A histidine, set among the strand residues that the starting binder lay against, was the most distinctive feature of the site: its backbone offered hydrogen bonds, while its ring offered a surface for side chains to rest on. It belonged to a FAS1-like dehydratase domain-containing protein from Actinomycetota, the target of a 67-residue minibinder.

Target sequence: MNVIERWRSLVGERSQPVVNLVERGAVRKFAEAIGDPNPLYVDEEAAKKSRYAGLIAPPTFPRTFEYGRIEDMYWPDSGMIHGEHRVSYEHGPLKVGDEIHCYTEFKSYDEKESRGGLLGFIVLERFGEGSGGERLFTMSDTAIVTPTLRKTLGT

Starting binder: MLEMIIRFIHDKDKISLDVDFSLPNGIKVYFYIDKDGKLVKEVTNKDGITEEEIDDLLRSAASVLDL

In silico complex, binder last:
């Protein structure tokens, strides 16, 4: 089985869950690192008076989480181009104190013709669920497999 | 629902970004670099969002580049 066939077989596979806690100190350090002075991330008194009634995490905070690994997923050292990063929230921001069950999913592999040959497209999702199984956020990243790499991996 | 989409545009030795936000109140915010290298901000309803809020969205998008 070549690498392209292995990727196609992984569609829909998920990692084991990893539990992440949205910690006050971690949120503060992240907000400082990205240079965001929003008091909703760092000022407990201001956040308590907000419609959230407490501190929240910045939208990109889930990039700091652990997600687990998908077994037998080959990832090339070169020939991959980052195409897109997407994040969405169904139910508002994450709140300090949230306990989130996080996964990685191999979402899709597709191919499209281009001027330079056949391109591959991998979509990986990293997402988090609350204690009741509700989807709190979904991140996805699209990696583009160059025609040269795709040809090599398909043999 | 809040959604952020960042598209990475590869042109020779340069990477540039197109960023789309869809906010829960229906406002959309778009950031991109024009041909002169200047940051452009486009908003569907300026009366529904402050400049501080727009700048906060930009910081969120920019944080993806630091990782």
């Amino acid at each position: 089985m070549n690498v392209i066939e292995r990727w196609r077989s992984l569609v829909g596979e998920r990692s084991q869950p990893v539990v992440n806690l949205v910690e006050r100190g971690a949120v503060r350090k992240f907000a400082e690192a990205i240079g965001d002075p929003n008091p909703l991330y760092v000022d407990e008194e201001a956040a308590k008076k907000s419609r959230y009634a407490g501190l929240i995490a910045p939208p990109t905070f889930p990039r700091t989480f652990e997600y687990g690994r998908i077994e037998d997923m080959y990832w090339p050292d070169s020939g991959m181009i980052h195409g897109e990063h997407r994040v969405s929230y169904e139910h508002g921001p994450l709140k300090v104190g949230d306990e989130i069950h996080c996964y990685t999913e191999f979402k899709s592999y597709d191919e499209k013709e281009s001027r330079g040959g056949l391109l591959g497209f991998i979509v990986l999702e990293r997402f988090g669920e609350g204690s009741g199984g509700e989807r709190l956020f979904t991140m996805s990243d699209t990696a583009i497999v160059t025609p040269t790499l795709r040809k090599t991996l398909g043999t | 629902m809040l959604e952020m989409i960042i598209r990475f545009i590869h042109d020779k030795d340069k990477i540039s970004l197109d960023v789309d936000f869809s906010l829960p109140n229906g406002i959309k915010v778009y950031f991109y670099i024009d041909k002169d290298g200047k940051l452009v901000k486009e908003v569907t309803n300026k009366d529904g969002i402050t400049e501080e809020e727009i700048d906060d969205l930009l910081r969120s998008a920019a944080s993806v580049l630091d990782l």

The binder's first strand paired with the target strand running from I81 to Y89, which included that histidine, H85. A binder helix lay across the neighbouring target residues I34, D36, P59, T60 and R63. All structures and binding effects described here came from computational prediction, not from laboratory measurement. Each round modified the best design so far, called the parent sequence.

## Round 1: I5T/F8Y

When I5T/F8Y was introduced into the first strand, predicted binding was essentially unchanged. T5 traded isoleucine's nonpolar contact with target R86 for a hydrogen bond. Y8 still lay against target H82, G83 and E84, though no longer H85. Neither replacement was kept.

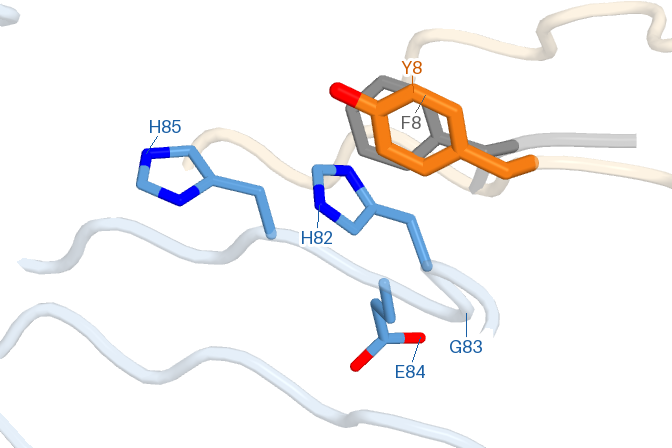
F8Y beside target H82, G83, E84 and H85, with the old side chain gray, the new one orange and target residues blue. The close-ups each come from a single predicted structure, whose polar contacts are dashed; a bond that most other predictions lack is treated as absent in the text.

## Round 2: L2V

L2V, near the start of that strand, tended to worsen modelled binding and was dropped. Leucine had reached target P59 and Y89, whereas valine kept only the backbone hydrogen bond to Y89. The shorter side chain probably could not cover those rings.

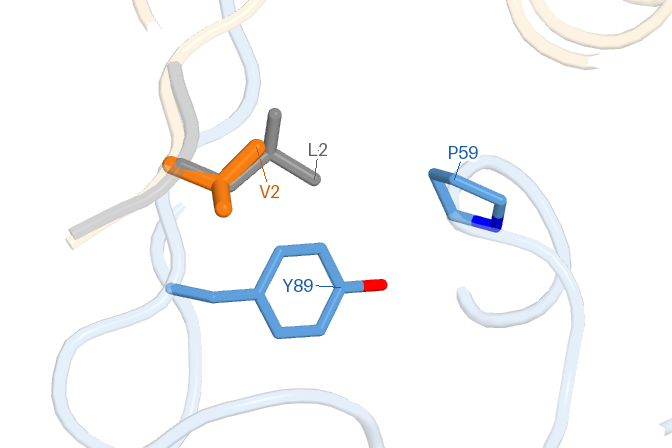
L2V with target P59 and Y89.

## Round 3: R7K

The expected effect of R7K on affinity was negligible. Arginine and lysine alike only grazed target G83 and E84 from the first strand, so exchanging one positive charge for another altered little. The parent sequence stood.

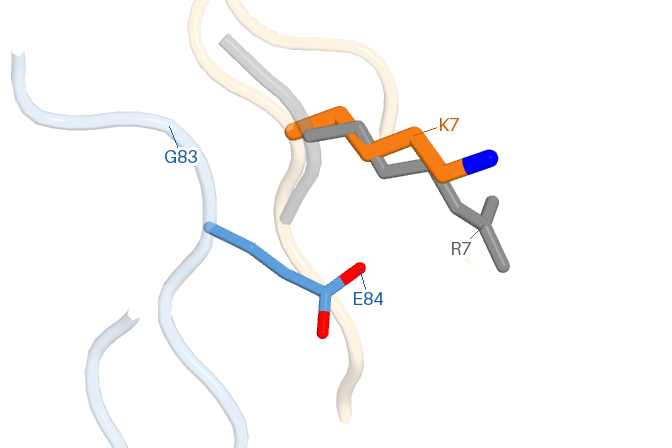
R7K near target G83 and E84.

## Round 4: F8T

The F8T variant was predicted to bind far less tightly than the parent sequence and was discarded. The phenylalanine ring had spread across target H82 through H85. Threonine kept the backbone bond to G83 and added a hydrogen bond to H82, apparently a poor substitute for that broad contact.

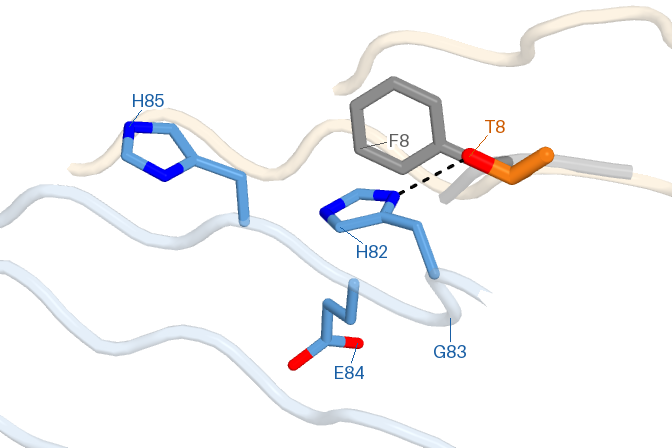
F8T against target H82 through H85.

## Round 5: L2V/L67Y

For the mutant L2V/L67Y, computed binding was diminished. V2 again lost its side-chain contact with target P59 and Y89. At the binder's tail, where leucine had only brushed target R63, tyrosine reached F30, A33, I34 and T64 and made a backbone hydrogen bond to R63. Binder I6 also met target H85. These gains evidently did not rescue L2V, and the pair was dropped.

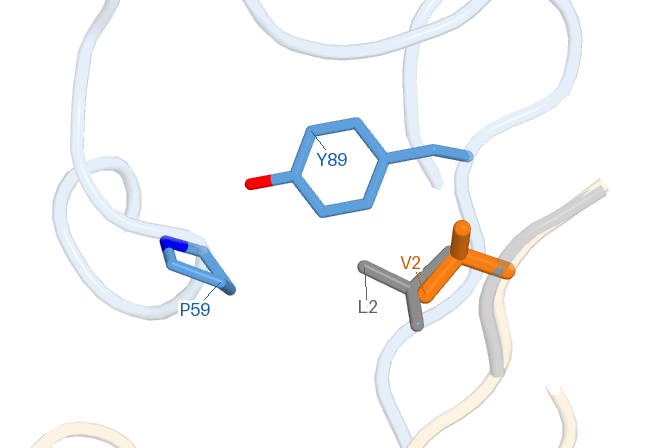
L2V with target P59 and Y89.

## Round 6: R59G

When R59G was placed in the binder's helix, predicted binding weakened. Arginine had rested against target D36 and P37, bringing positive charge to an acidic loop, while glycine made no lasting contact. Glycine's flexibility may also have loosened the helix. Arginine stayed.

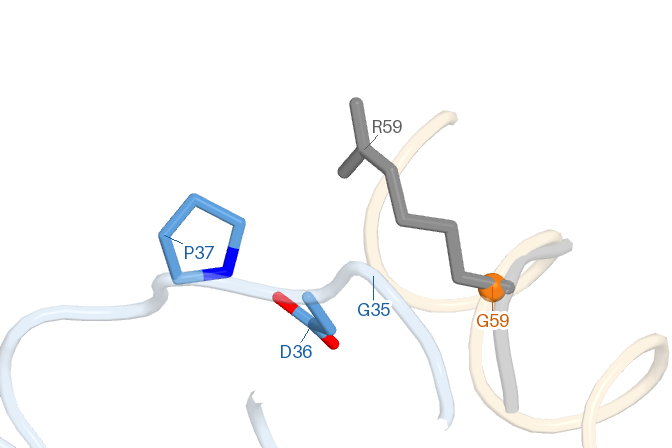
R59G beside target G35, D36 and P37.

## Round 7: I6V

I6V, in the middle of the first strand, tended to improve modelled binding and entered the parent sequence. Both residues made the same backbone hydrogen bond with target H85, so the contacts did not explain the gain.

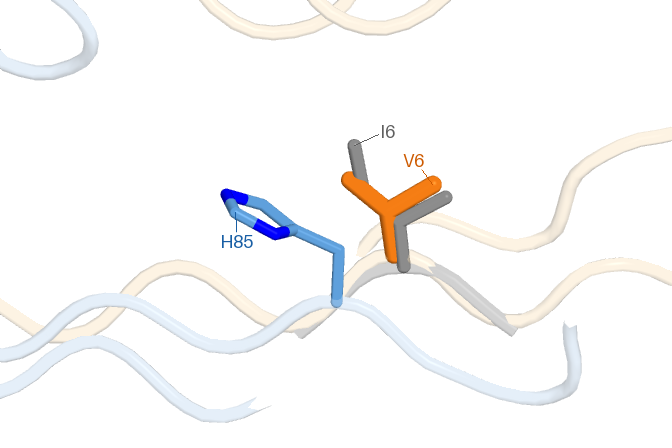
I6V opposite target H85.

## Round 8: F21W

The predicted effect of F21W on affinity was beneficial, and it was carried forward. From the binder's second strand, phenylalanine had made no sustained contact, but tryptophan reached target P59. Binder S60 lost its contact with that proline, and binder L67 its contact with target R63. Proline rings sit well against aromatic faces, which plausibly outweighed those losses.

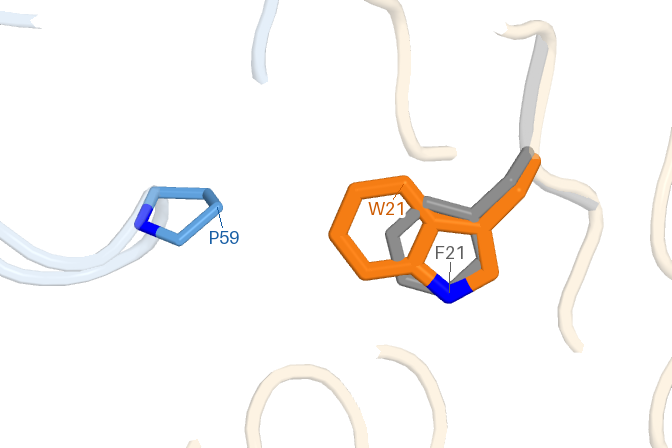
F21W with target P59.

## Round 9: R7K/D56S

The R7K/D56S variant was computed to bind more tightly and became the parent sequence. K7 gave up a salt bridge that R7 had by then formed with target E84. In the helix, D56 had hydrogen-bonded to target N38 but sat close to the like charge of D36; serine bonded to D36 instead. Binder R59 gained contact with target G35, and binder S60 and L67 gained backbone hydrogen bonds to target T60 and R63, respectively.

Relief of charge repulsion was the likeliest explanation, since R7K had been neutral in an earlier parent, but D56S was never tested alone.

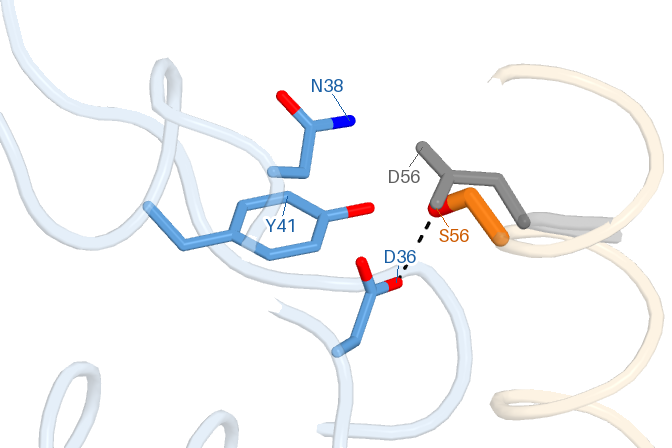
D56S among target D36, N38 and Y41.

## Round 10: M4Q

For the mutant M4Q, predicted binding was greatly diminished, and methionine stayed. From the first strand it had nestled against target T60 and V87, with a backbone bond to V87. The variant could not be placed reliably on the target, so its contacts were uncertain. A polar amide probably suited this largely nonpolar spot badly.

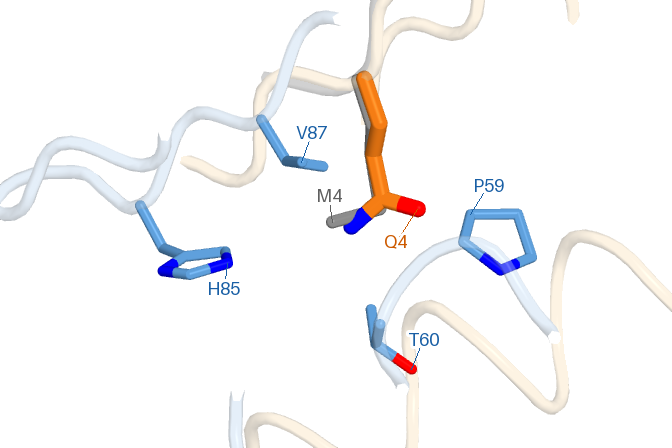
M4Q near target P59, T60, H85 and V87.

## Round 11: I5T

When I5T was introduced alone, modelled binding stayed about the same, and it was not adopted. Threonine kept isoleucine's contacts with target E84 and R86 and added a hydrogen bond to R86, while binder L67 lost its bond to target R63. These charged neighbours seemed to accept either branched side chain.

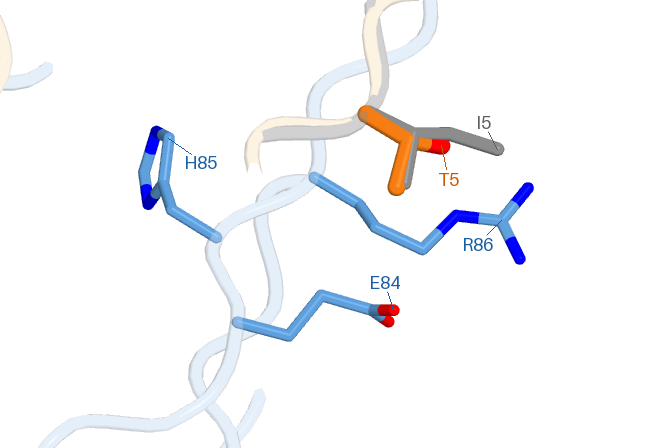
I5T beside target E84, H85 and R86.

## Round 12: F8S

F8S tended to worsen predicted binding severely and was discarded. Of the ring position's contacts with target H82 through H85, only the backbone bond to G83 survived. Binder H10 also let go of target I81 and H82, and binder L67 lost its bond to target R63. The ring may therefore have helped hold down this end of the strand.

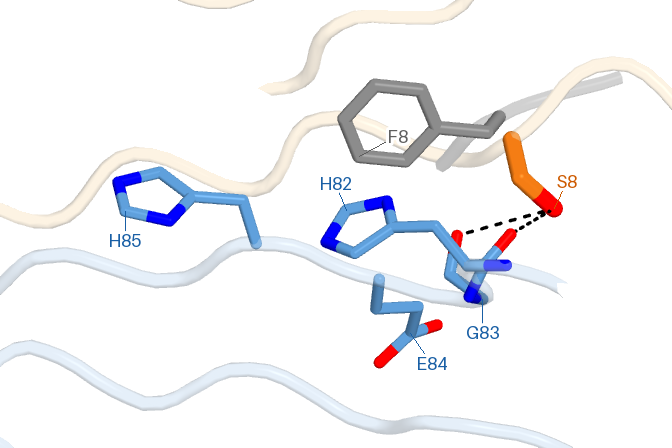
F8S against target H82 through H85.

## Round 13: H10L/R59H

The computed effect of H10L/R59H on affinity was strongly detrimental, and neither was kept. Binder H10 had touched target I81 and hydrogen-bonded to the backbone of H82; leucine did neither. In the helix, H59 preserved arginine's contacts with target G35 and D36 and added I34, while binder S60 regained target P59. The contacts pointed toward H10L, although the loss of arginine's charge could also have contributed.

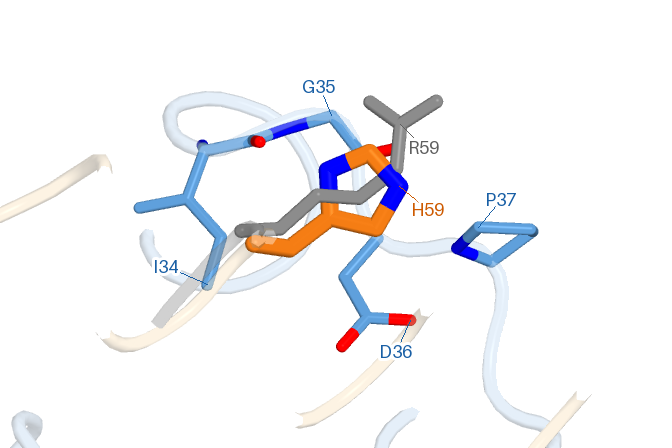
R59H beside target I34, G35, D36 and P37.

## Round 14: M4E/V64D

The M4E/V64D variant was predicted to bind far less tightly, leaving the parent sequence in place. M4 had lain against target T60 and V87, and V64, in the helix, against target R63 and H85. No trustworthy arrangement of the new complex emerged. Burying carboxylates is generally costly, but the blame could not be divided between the two.

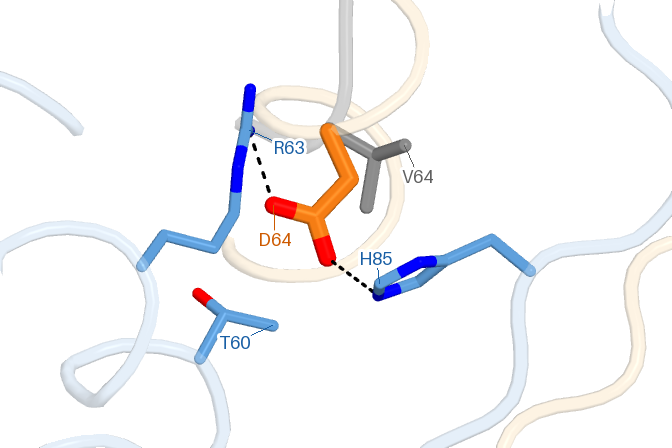
V64D near target T60, R63 and H85.

## Round 15: M4L

For the mutant M4L, expected binding was preserved, though methionine was retained. Leucine kept both the side-chain contact and the backbone bond with target V87 but lost T60, and binder L67 lost its bond to target R63. Set beside the glutamine and glutamate variants, this suggested that nonpolar character mattered more than exact shape.

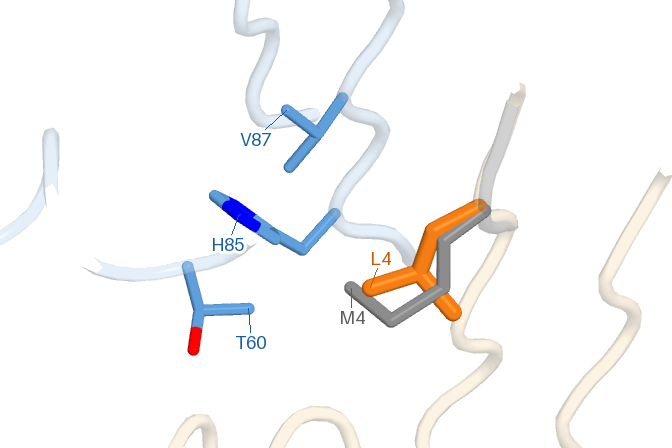
M4L with target T60, H85 and V87.

## Round 16: M1F/R59E

When M1F/R59E was introduced, predicted binding weakened, and the pair was dropped. At the binder's N terminus, methionine had only skimmed target Y89; phenylalanine bonded to its backbone and spread over Y89, H91, G92 and P93. Binder L67 gained contact with target R63. E59, however, lost arginine's hydrogen bond to target G35 and put negative charge beside D36. Repulsion there was a plausible cause, though neither replacement was isolated.

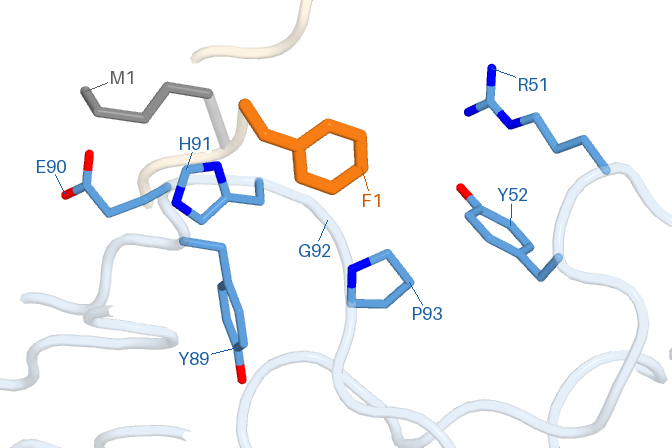
M1F near target Y89, H91, G92 and P93.

## Round 17: F8T

F8T, now made in the updated parent sequence, tended to worsen modelled binding, though less sharply than in round 4. Threonine again offered a hydrogen bond to target H82 in place of the ring's contact with H82 through H85. Phenylalanine stayed.

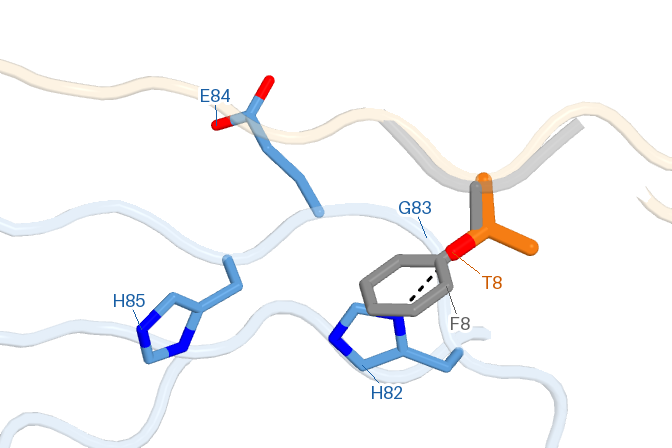
F8T against target H82 through H85.

## Round 18: S56N

The expected effect of S56N on affinity was detrimental, so serine remained. Asparagine touched target D36 without serine's hydrogen bond. Binder R59 lost contact with D36, and binder S60 lost its bond to target T60. Because asparagine is uncharged, removing aspartate's charge was probably only part of what this position required; serine's small hydroxyl side chain seemed to fit better.

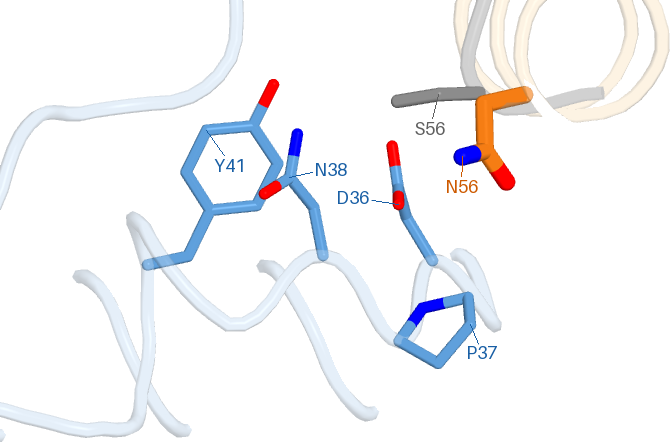
S56N among target D36, P37, N38 and Y41.

## Round 19: L2Y/V64D

The L2Y/V64D variant was computed to bind far less tightly than the parent sequence and was discarded. Y2 kept leucine's contacts with target P59 and Y89. D64 hydrogen-bonded to target H85 and touched T60, but lost valine's hold on R63, as binder L67 also lost its bond there. New contacts from binder M1, E3 and S60 did not compensate. V64D was the likelier culprit, having appeared in round 14 too, but it was never tested alone.

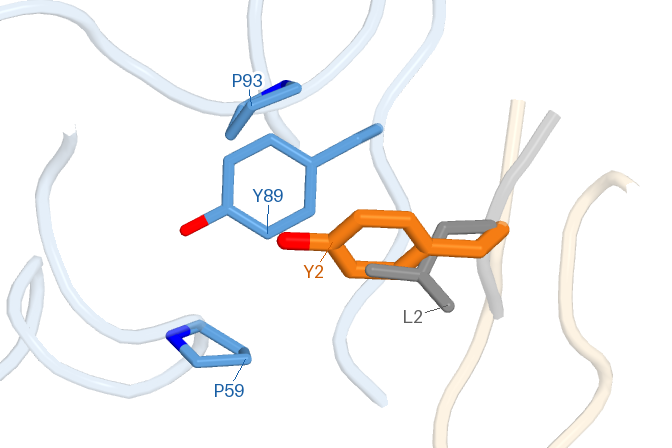
L2Y with target P59, Y89 and P93.

## What the predictions favored

The best design carried I6V/R7K/F21W/D56S. It was predicted to bind far better than the starting binder, with a confidently modelled interface.

Final binder: MLEMIVKFIHDKDKISLDVDWSLPNGIKVYFYIDKDGKLVKEVTNKDGITEEEIDSLLRSAASVLDL

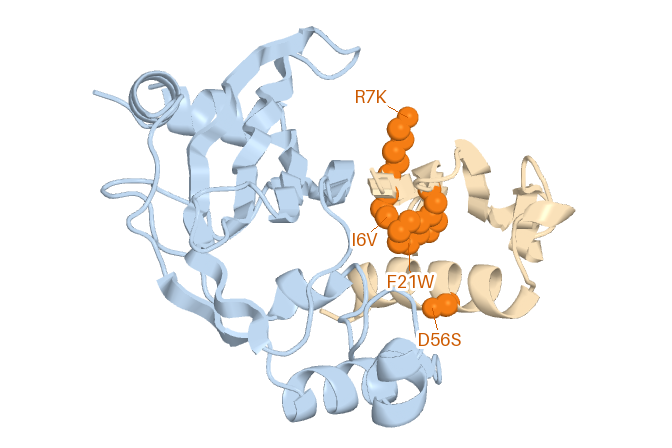
The final complex, with the target pale blue, the binder pale orange and side chains that differ from the start as orange spheres.

The predictions favored a binder strand paired with the target backbone at G83, H85, V87 and Y89. On that strand they favored leucine over valine at position 2, methionine or leucine at 4, valine at 6 and an aromatic ring at 8. Histidine at 10 appeared worth keeping, while positions 5 and 7 tolerated conservative replacements. On the second strand, tryptophan at 21 was favored for reaching target P59.

In the binder's helix, the models preferred serine at 56 and arginine at 59, facing the target's D36 loop, and probably a nonpolar valine at 64, against target R63 and H85. They disfavored small polar residues at 8, a polar side chain at 4 and glycine at 59. Less certainly, because the evidence came from paired replacements, they disfavored acidic residues at 4, 56, 59 and 64.